The target was an SH3 domain-containing protein from Streptomyces, possibly represented here by a single domain. Its binding site, formed by loops and adjoining strands, was engaged by a nanobody.

Target sequence: MATAGALVLGGAVATASTASAAPNSKSCTSKPPAIDVHTYVETSNVKFRTGPSTKYTAKGLLTKGTKVYQPCQKGAWSYIKVTSGAHKGEKGWVAGQYLAIHMVLD

Starting nanobody sequence: QVKLEESGGGLVQAGGSLRLSCAASGRSGRLLLAGWFRQTPGKERELVAAIDASEDKTHYADSVKGRFTISRDNAKSTVYLQMNSLKPEDTAVYYCAARFGGWGLWYWGPGTQVTVSS

Here is the predicted structure of the unmutated complex.
């Protein structure tokens, strides 16, 4: 009676705990060269994800012009730290094709 | 899927010239940014020259200004480093790195040795 109801709910709790893992850089396979650049989101409504594929949960949307720092990447996915706007300070993954990169130097 | 390969390295006497090439194979798309780096044993890889093809801007390390020229040929998906007035201090392994449109990736070549004898 009491054991059946309580034990069944335990499985749902375990599933929820695995869905909220914070993004990290451990999946990265390469780094950008040490060229002084500025990087920003080039298009509107870019999904900002917990991992380096479309199968990972979107944490939110980045707007065009959002500034970011890209320390590394995996394939076509850029690991970023957001440096402006509503998500400033957050880390996550975006598809690299949505990022503009230009040299800072004149 | 895209692979960079450096060529044009070798042995040259001081005062001589070499032209390095960095060719992309596979579907590379339009070049956006590229750089040449060099590394000697025991030291960190240093930037030599860079080009922002989208803004047509170049940058050179102070040690190579006036002697080296970075350029590109978009039709051949190739980046060049013309090295003139070479010095023994220019001896290093030279690496290219490039980013192309449509991929969102930086690619590195395996490097080519340049040796300048006195």
């Amino acid at each position: 009676m009491a054991t059946a109801g309580a034990l069944v709910l335990g499985g749902a709790v375990a599933t929820a705990s695995t869905a909220s893992a914070a993004p990290n850089s451990k999946s990265c396979t390469s780094k950008p060269p040490a060229i002084d650049v500025h990087t920003y989101v080039e298009t509107s409504n870019v999904k900002f994800r917990t991992g380096p594929s479309t199968k990972y949960t979107a944490k939110g949307l980045l707007t065009k012009g959002t500034k970011v720092y890209q320390p590394c990447q995996k394939g076509a996915w850029s690991y970023i730290k957001v440096t402006s706007g509503a998500h400033k300070g957050e880390k996550g993954w975006v598809a690299g094709q949505y990022l503009a990169i230009h040299m800072v130097l004149d | 899927q895209v692979k960079l390969e450096e060529s044009g390295g070798g042995l040259v006497q001081a005062g001589g010239s070499l032209r390095l090439s960095c060719a992309a194979s596979g579907r590379s798309g339009r070049l956006l940014l590229a750089g040449w780096f060099r590394q000697t044993p025991g030291k960190e890889r240093e930037l030599v020259a860079a080009i922002d093809a989208s803004e047509d801007k170049t940058h050179y390390a102070d040690s190579v200004k006036g002697r080296f020229t970075i350029s590109r040929d978009n039709a051949k998906s190739t980046v060049y480093l013309q090295m003139n007035s070479l010095k023994p201090e220019d001896t290093a392994v030279y690496y290219c790195a490039a980013r192309f449109g449509g991929w969102g990736l930086w690619y590195w070549g395996p490097g080519t040795q340049v040796t300048v004898s006195s």

Numbering is sequential along each chain and follows no antibody scheme. At the outset, the nanobody covered the target's Pro32–Ile35 loop, Gly75 and Ala76, and the stretch from Ile101 to Leu105. All structures and binding effects came from computation rather than experiment. Each variant was built on and compared with the baseline, the best design up to that point, and its substitutions were carried forward only if it improved on that design.

## Variant 1: D52V and W106V

Together, D52V in CDR2 and W106V in CDR3 likely disfavored complex formation to a large degree. Binder Asp52 had packed against target Met103 and hydrogen-bonded to its backbone, while binder Trp106 had covered target Pro32, Pro33 and Ile35. Valine can reproduce neither a side-chain hydrogen bond nor a broad aromatic face. The variant could not be placed reliably on the target, however, and the two effects could not be separated.

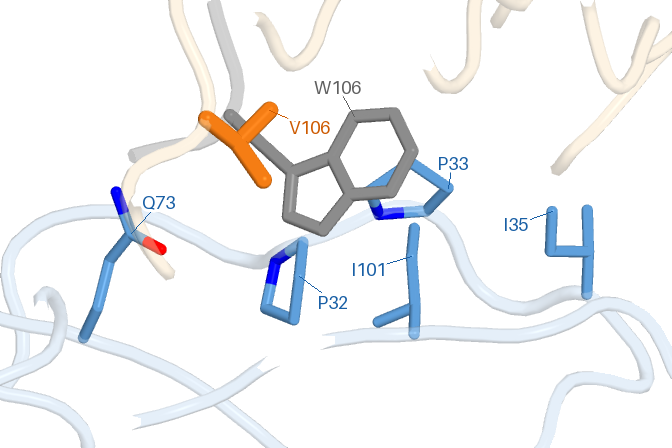
W106V near target Pro32, Pro33 and Ile35, with the old side chain in gray, the new one in orange and target residues in blue. Throughout, dashed lines are the polar contacts of just the one model drawn; some don't hold up in repeat predictions, and the text doesn't count them.

## Variant 2: A34G and D52I

The predicted verdict on A34G in CDR1 with D52I was greatly reduced binding. Binder Ala34 had only grazed target Ile35, whereas isoleucine at position 52 removed the group that bonded to the target's Met103 backbone. Again, no dependable binding mode emerged. Losing Asp52 was a plausible cause, although glycine may also have loosened CDR1.

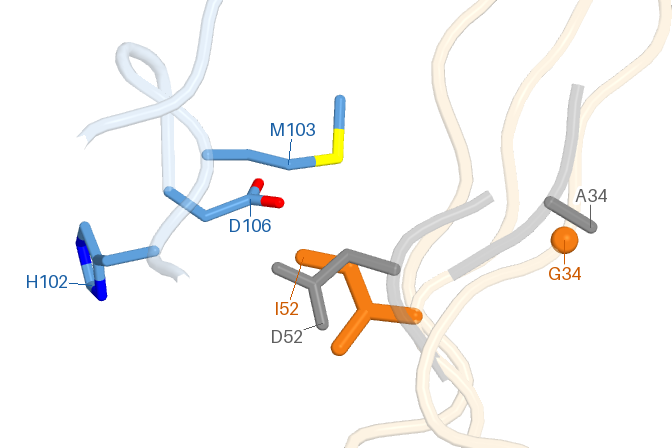
D52I and A34G, shown with target His102, Met103 and Asp106.

## Variant 3: G35M

The computed effect of G35M in CDR1 on affinity was detrimental. Binder Gly35 had scarcely reached target Ile35, and methionine packed against both Ile35 and Pro33. Binder Leu33 and Leu47 gained contacts with target Met103 and Ile35, respectively, but binder Ala50 and Trp106 lost Ile35, and binder Phe37 lost target Ala34. The long side chain may have crowded an already well-packed patch.

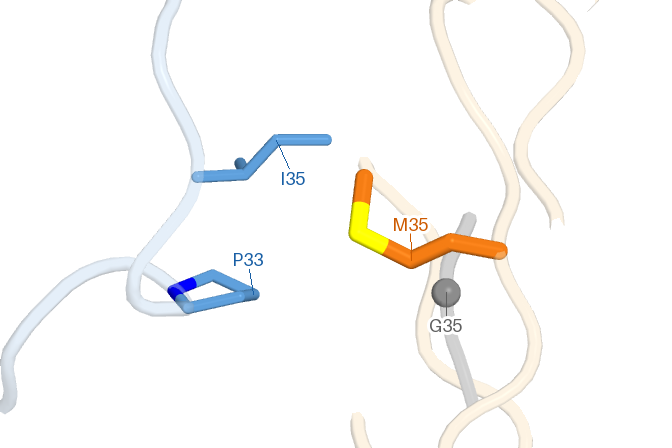
G35M beside target Pro33 and Ile35.

## Variant 4: A50P and D52L

Set against the baseline, the variant carrying A50P and D52L in CDR2 was predicted to bind far less well. Binder Pro50 kept alanine's contact with target Ile35, and Leu52 still lay against target Met103 but made no hydrogen bond. New contacts elsewhere, including a backbone hydrogen bond from binder Trp106 to target Gln73, did not compensate. All three hydrophobic replacements of Asp52 had thus accompanied large losses, though here proline could also have distorted the binder's backbone.

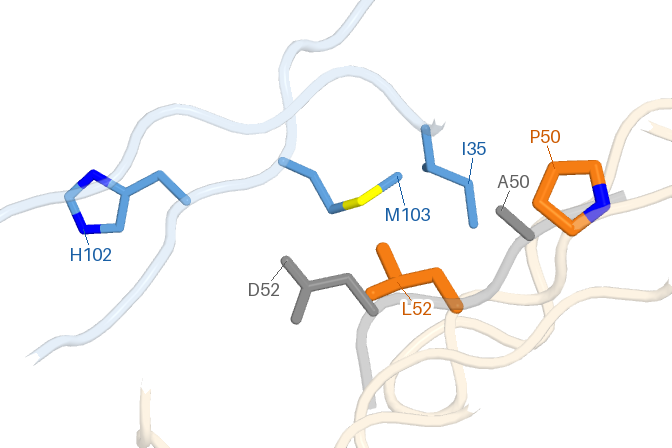
A50P and D52L with target Ile35, His102 and Met103.

## Variant 5: L105Q

L105Q in CDR3 likely favored complex formation, and this variant became the baseline. Glutamine packed against target Gly75 and Ala76, as leucine had. The neighboring binder Trp106 gave up target Ile35 and gained a backbone hydrogen bond to target Gln73. A polar amide may have suited this loop edge better, preserving the packing while letting CDR3 settle toward Gln73.

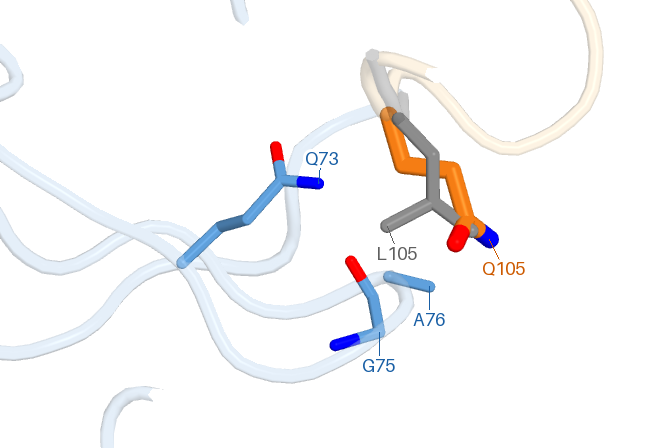
L105Q next to target Gln73, Gly75 and Ala76.

## Variant 6: A34N and G104S

For A34N in CDR1 with G104S in CDR3, the modelled verdict was sharply reduced binding. Like alanine, binder Asn34 hardly met target Ile35. Binder Gly104 had skimmed target Ser78, Gly96 and Gln97, whereas serine packed against Ala76 and Gly96 and hydrogen-bonded to the Ala76 backbone. Binder Trp106 regained target Ile35, but binder Gln105 lost Ala76. Serine may have displaced its neighbor, or asparagine may have fitted poorly within the nanobody.

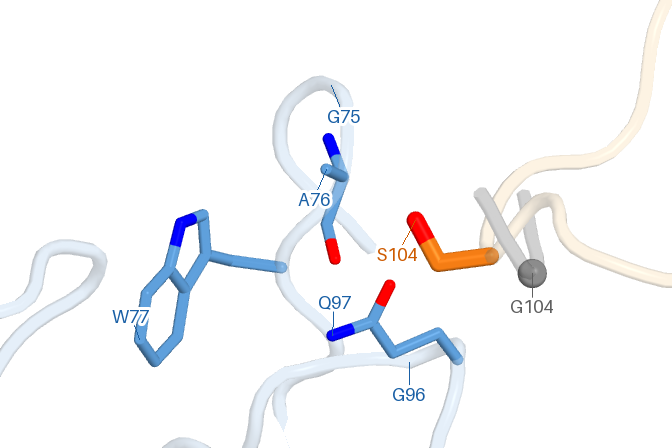
G104S among target Gly75, Ala76, Trp77, Gly96 and Gln97.

## Variant 7: R99W and G101R

The expected effect of R99W and G101R, both in CDR3, on affinity was beneficial, and both entered the baseline. Binder Arg99 had contacted target Ile101 and hydrogen-bonded to the target's Gly96 backbone. Tryptophan exchanged that bond for packing against target Leu99 while keeping Ile101. Binder Gly101 had only brushed target Gln97, but arginine formed a salt bridge with target Glu42. Binder Leu32 also reached target Ile101, and binder Leu47 took over from Ala50 on target Ile35. Matching an aromatic ring to an aliphatic patch and a positive charge to an acid could each have helped.

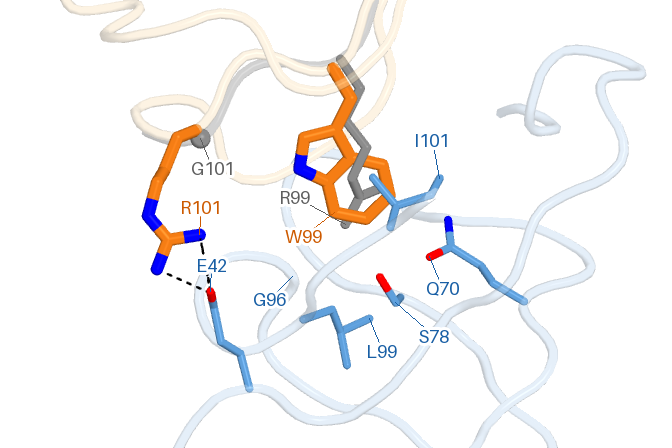
R99W and G101R with target Glu42, Gly96, Leu99 and Ile101.

## Variant 8: S54V

Compared with the baseline, S54V in CDR2 gave indistinguishable predicted binding and was not retained. Binder Ser54 had hydrogen-bonded to target His102, whereas valine made no persistent contact. That bond apparently contributed little, perhaps because water could readily replace it.

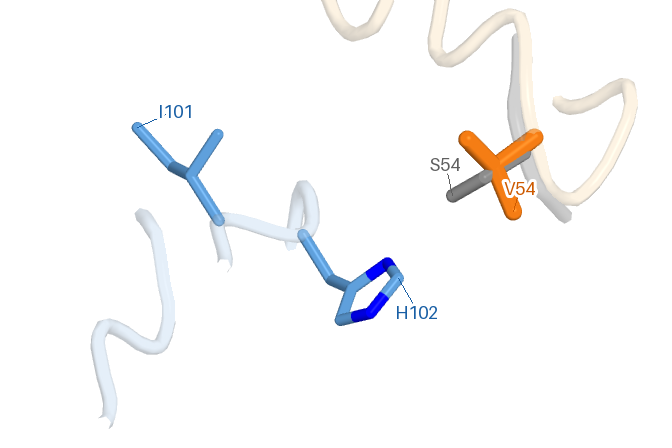
S54V near target Ile101 and His102.

## Variant 9: L33V

L33V in CDR1 likely promoted complex formation and was carried forward. Binder Leu33 had packed against target Ile101 and Met103, while valine bridged target Ile101 and Ile35. Binder Ala50 and Trp106 both recovered Ile35, although binder His59 lost Met103. The shorter hydrophobic side chain may have allowed the interface to close more snugly around Ile35.

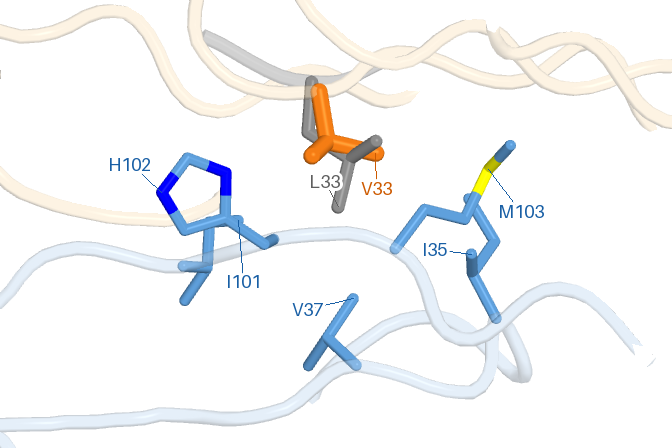
L33V with target Ile35, Val37, Ile101, His102 and Met103.

## Variant 10: E55L

The computed verdict on E55L in CDR2 was essentially unchanged binding, so glutamate stayed. Binder Glu55 had no lasting target contact in this baseline, and leucine only glanced against target His102 and Met103. The position seemed too peripheral for added hydrophobicity to matter.

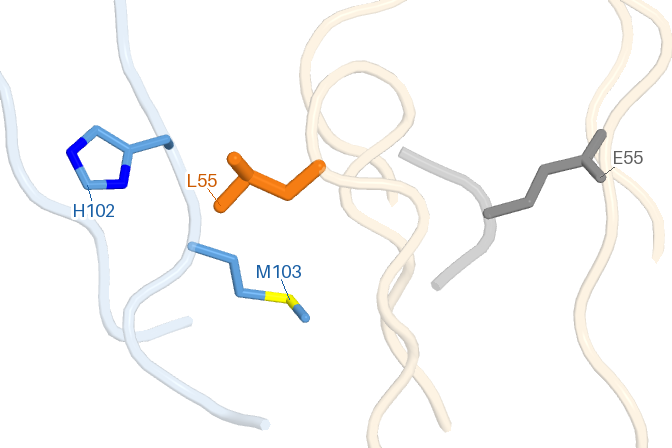
E55L near target His102 and Met103, with the old binder superimposed on the new pose.

## Variant 11: I51F

The predicted effect of I51F in CDR2 on affinity was unfavorable. Both isoleucine and phenylalanine made only marginal contact with target Met103, so the contacts did not explain the loss. The larger ring may have disturbed packing within the nanobody.

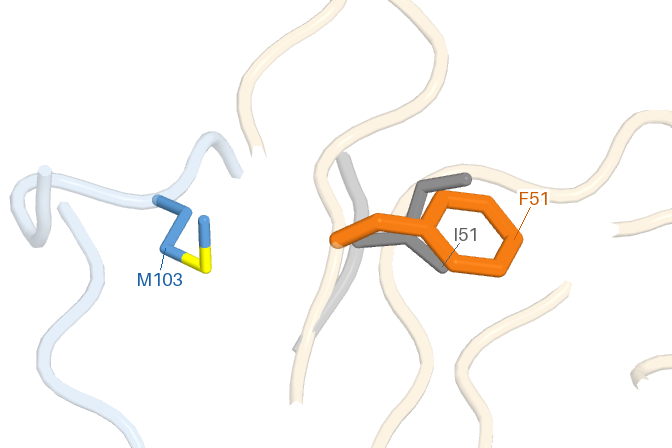
I51F near target Met103.

## Variant 12: K57I

Relative to the baseline, K57I in CDR2 showed inferior modelled binding. Binder Lys57 had rested against target Leu105. Isoleucine kept that contact and added target Met103, and binder Val33 reached target His102. Across the interface, however, binder Gln105 lost its packing against target Gln73 and Ala76 and a hydrogen bond it had by then formed with target Gln70. The local gain may have shifted the nanobody at the expense of CDR3.

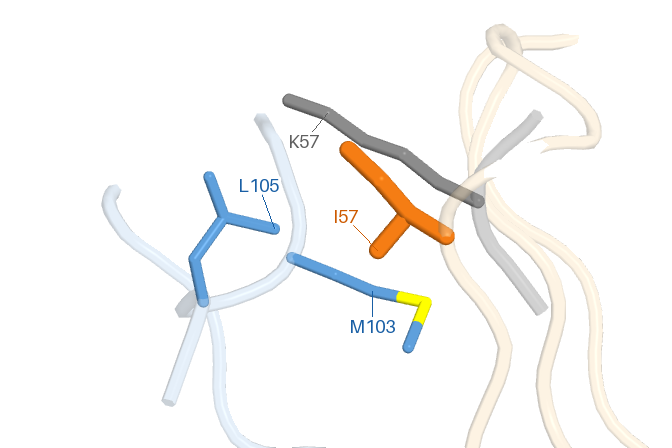
K57I beside target Met103 and Leu105.

## Variant 13: R101Y and W106Y

The CDR3 pair R101Y and W106Y likely weakened the complex considerably. Binder Tyr101 lay against target Glu42 without a salt bridge, although binder Arg30 formed one instead. Binder Tyr106 kept target Pro32 and Pro33 but lost tryptophan's contacts with target Ile35 and Ile101 and its backbone hydrogen bond to Gln73. The bond between binder Gln105 and target Gln70 also disappeared. The smaller ring, the missing charge or both could have been responsible.

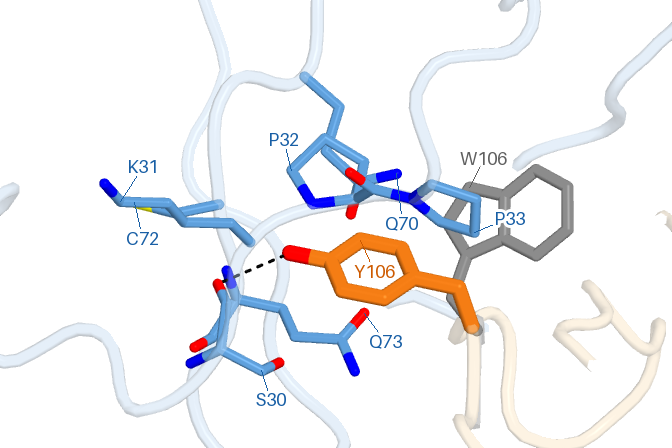
W106Y with target Lys31, Pro32, Pro33, Gln70 and Gln73.

## Variant 14: F100L

The predicted verdict on F100L in CDR3 was reduced binding. Neither side chain contacted the target consistently, but binder Gln105 switched its hydrogen bond from target Gln70 to Gln73. Phe100 may therefore have acted indirectly, by supporting the shape of CDR3.

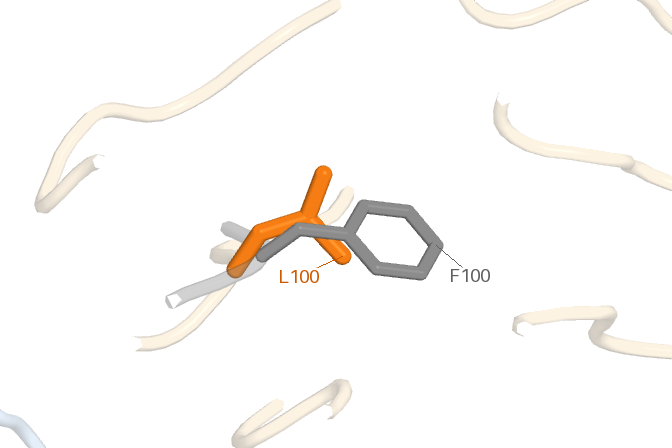
F100L, with no target residue close enough to be drawn.

## Variant 15: R101L and G104T

The expected effect of R101L with G104T, both in CDR3, on affinity was detrimental. Binder Leu101 touched target Glu42 but could not pair with its charge. Binder Thr104 packed against target Ala76, which glycine had merely grazed, while binder Gln105 lost Ala76, Gln73 and its hydrogen bond to Gln70. Binder Val33 and Trp99 gained target His102 and Gln70, respectively. The lost salt bridge and crowding at position 104 were both plausible causes.

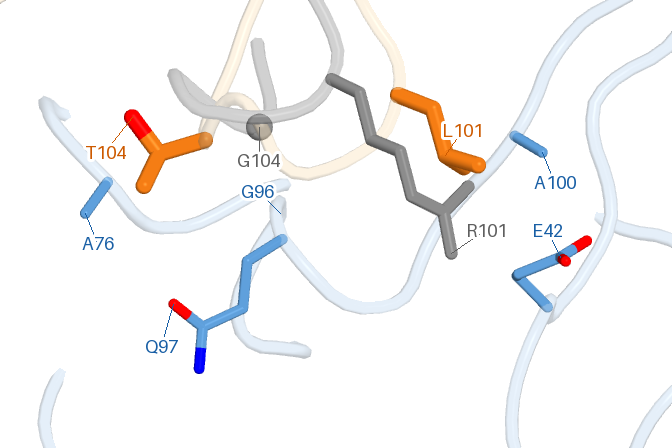
G104T and R101L with target Glu42, Ala76, Gly96 and Gln97.

## Variant 16: G35S and G104V

Set against the baseline, G35S in CDR1 with G104V in CDR3 gave far inferior predicted binding. Both glycines had made only light contact, whereas binder Ser35 packed against target Ile35 and binder Val104 against target Gly96. Binder Val33 and Ala50 lost Ile35, binder Trp99 moved from target Leu99 to Pro33 and Ile35, and binder Trp106 gained a hydrogen bond to the target's Lys31 backbone. This rearrangement suggested that one or both positions had little room for a side chain.

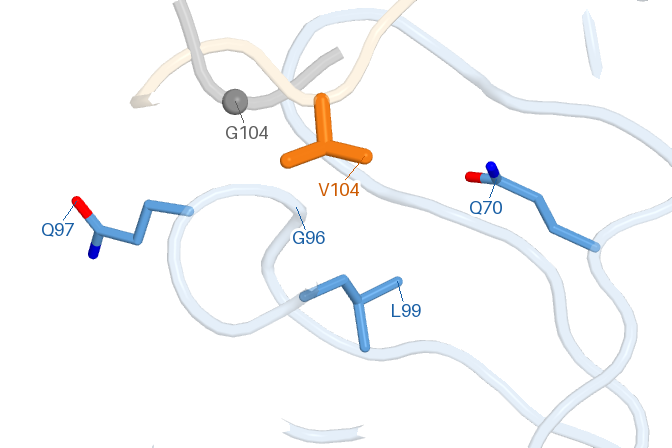
G104V with target Gln70, Gly96, Gln97 and Leu99.

## Variant 17: R101I

R101I in CDR3 likely disfavored complex formation strongly. Isoleucine could not maintain the salt bridge from binder Arg101 to target Glu42, and no reliable pose was obtained. As a lone substitution, it supported a role for the arginine. The variant containing Leu101 had lost less, however, so isoleucine's branching near the backbone may have added to the cost.

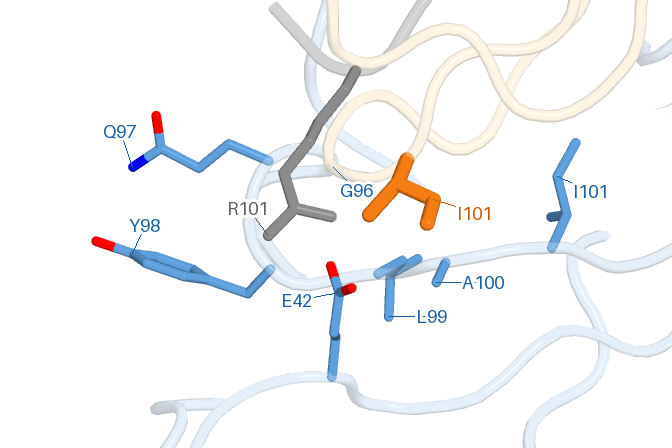
R101I near target Glu42 and Gly96–Ile101, with the variant superimposed on the earlier design's pose.

## The best design and what the predictions favored

The best design was variant 9, which combined L33V, R99W, G101R and L105Q. Its interface was modelled with confidence, and its predicted binding far exceeded that of the starting nanobody.

Best nanobody sequence: QVKLEESGGGLVQAGGSLRLSCAASGRSGRLLVAGWFRQTPGKERELVAAIDASEDKTHYADSVKGRFTISRDNAKSTVYLQMNSLKPEDTAVYYCAAWFRGWGQWYWGPGTQVTVSS

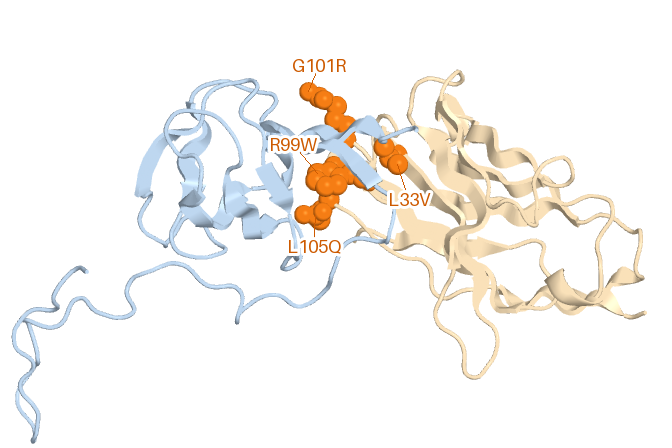
The whole final complex, with the target in pale blue, the binder in pale orange and side chains differing from the start as orange spheres.

The predictions favored close hydrophobic coverage of target Pro32, Pro33, Ile35, Leu99 and Ile101. The binder supplied this with tryptophans at 99 and 106 and a compact valine at 33, supported by Leu32, Ala50, Ala97 and the framework residues Phe37, Leu47 and Trp108. Around this patch, the favored side chains were polar: arginine at 101 for target Glu42, glutamine at 105 for hydrogen bonds to target Gln70 and Ser78, and aspartate at 52 for the target's Met103 backbone. The evidence for Asp52 and Trp106 came only from paired substitutions.

The predictions argued against hydrophobic replacements at binder positions 52, 57 and 101, and against enlarging Gly35 or Gly104, although the latter was never changed alone. They also favored keeping Ile51 and Phe100 despite their minimal contact with the target, while the substitutions at 54 and 55 made little difference. New contacts were best avoided where they came at the cost of the packing around target Ile35 or the hold of binder Gln105 on the target.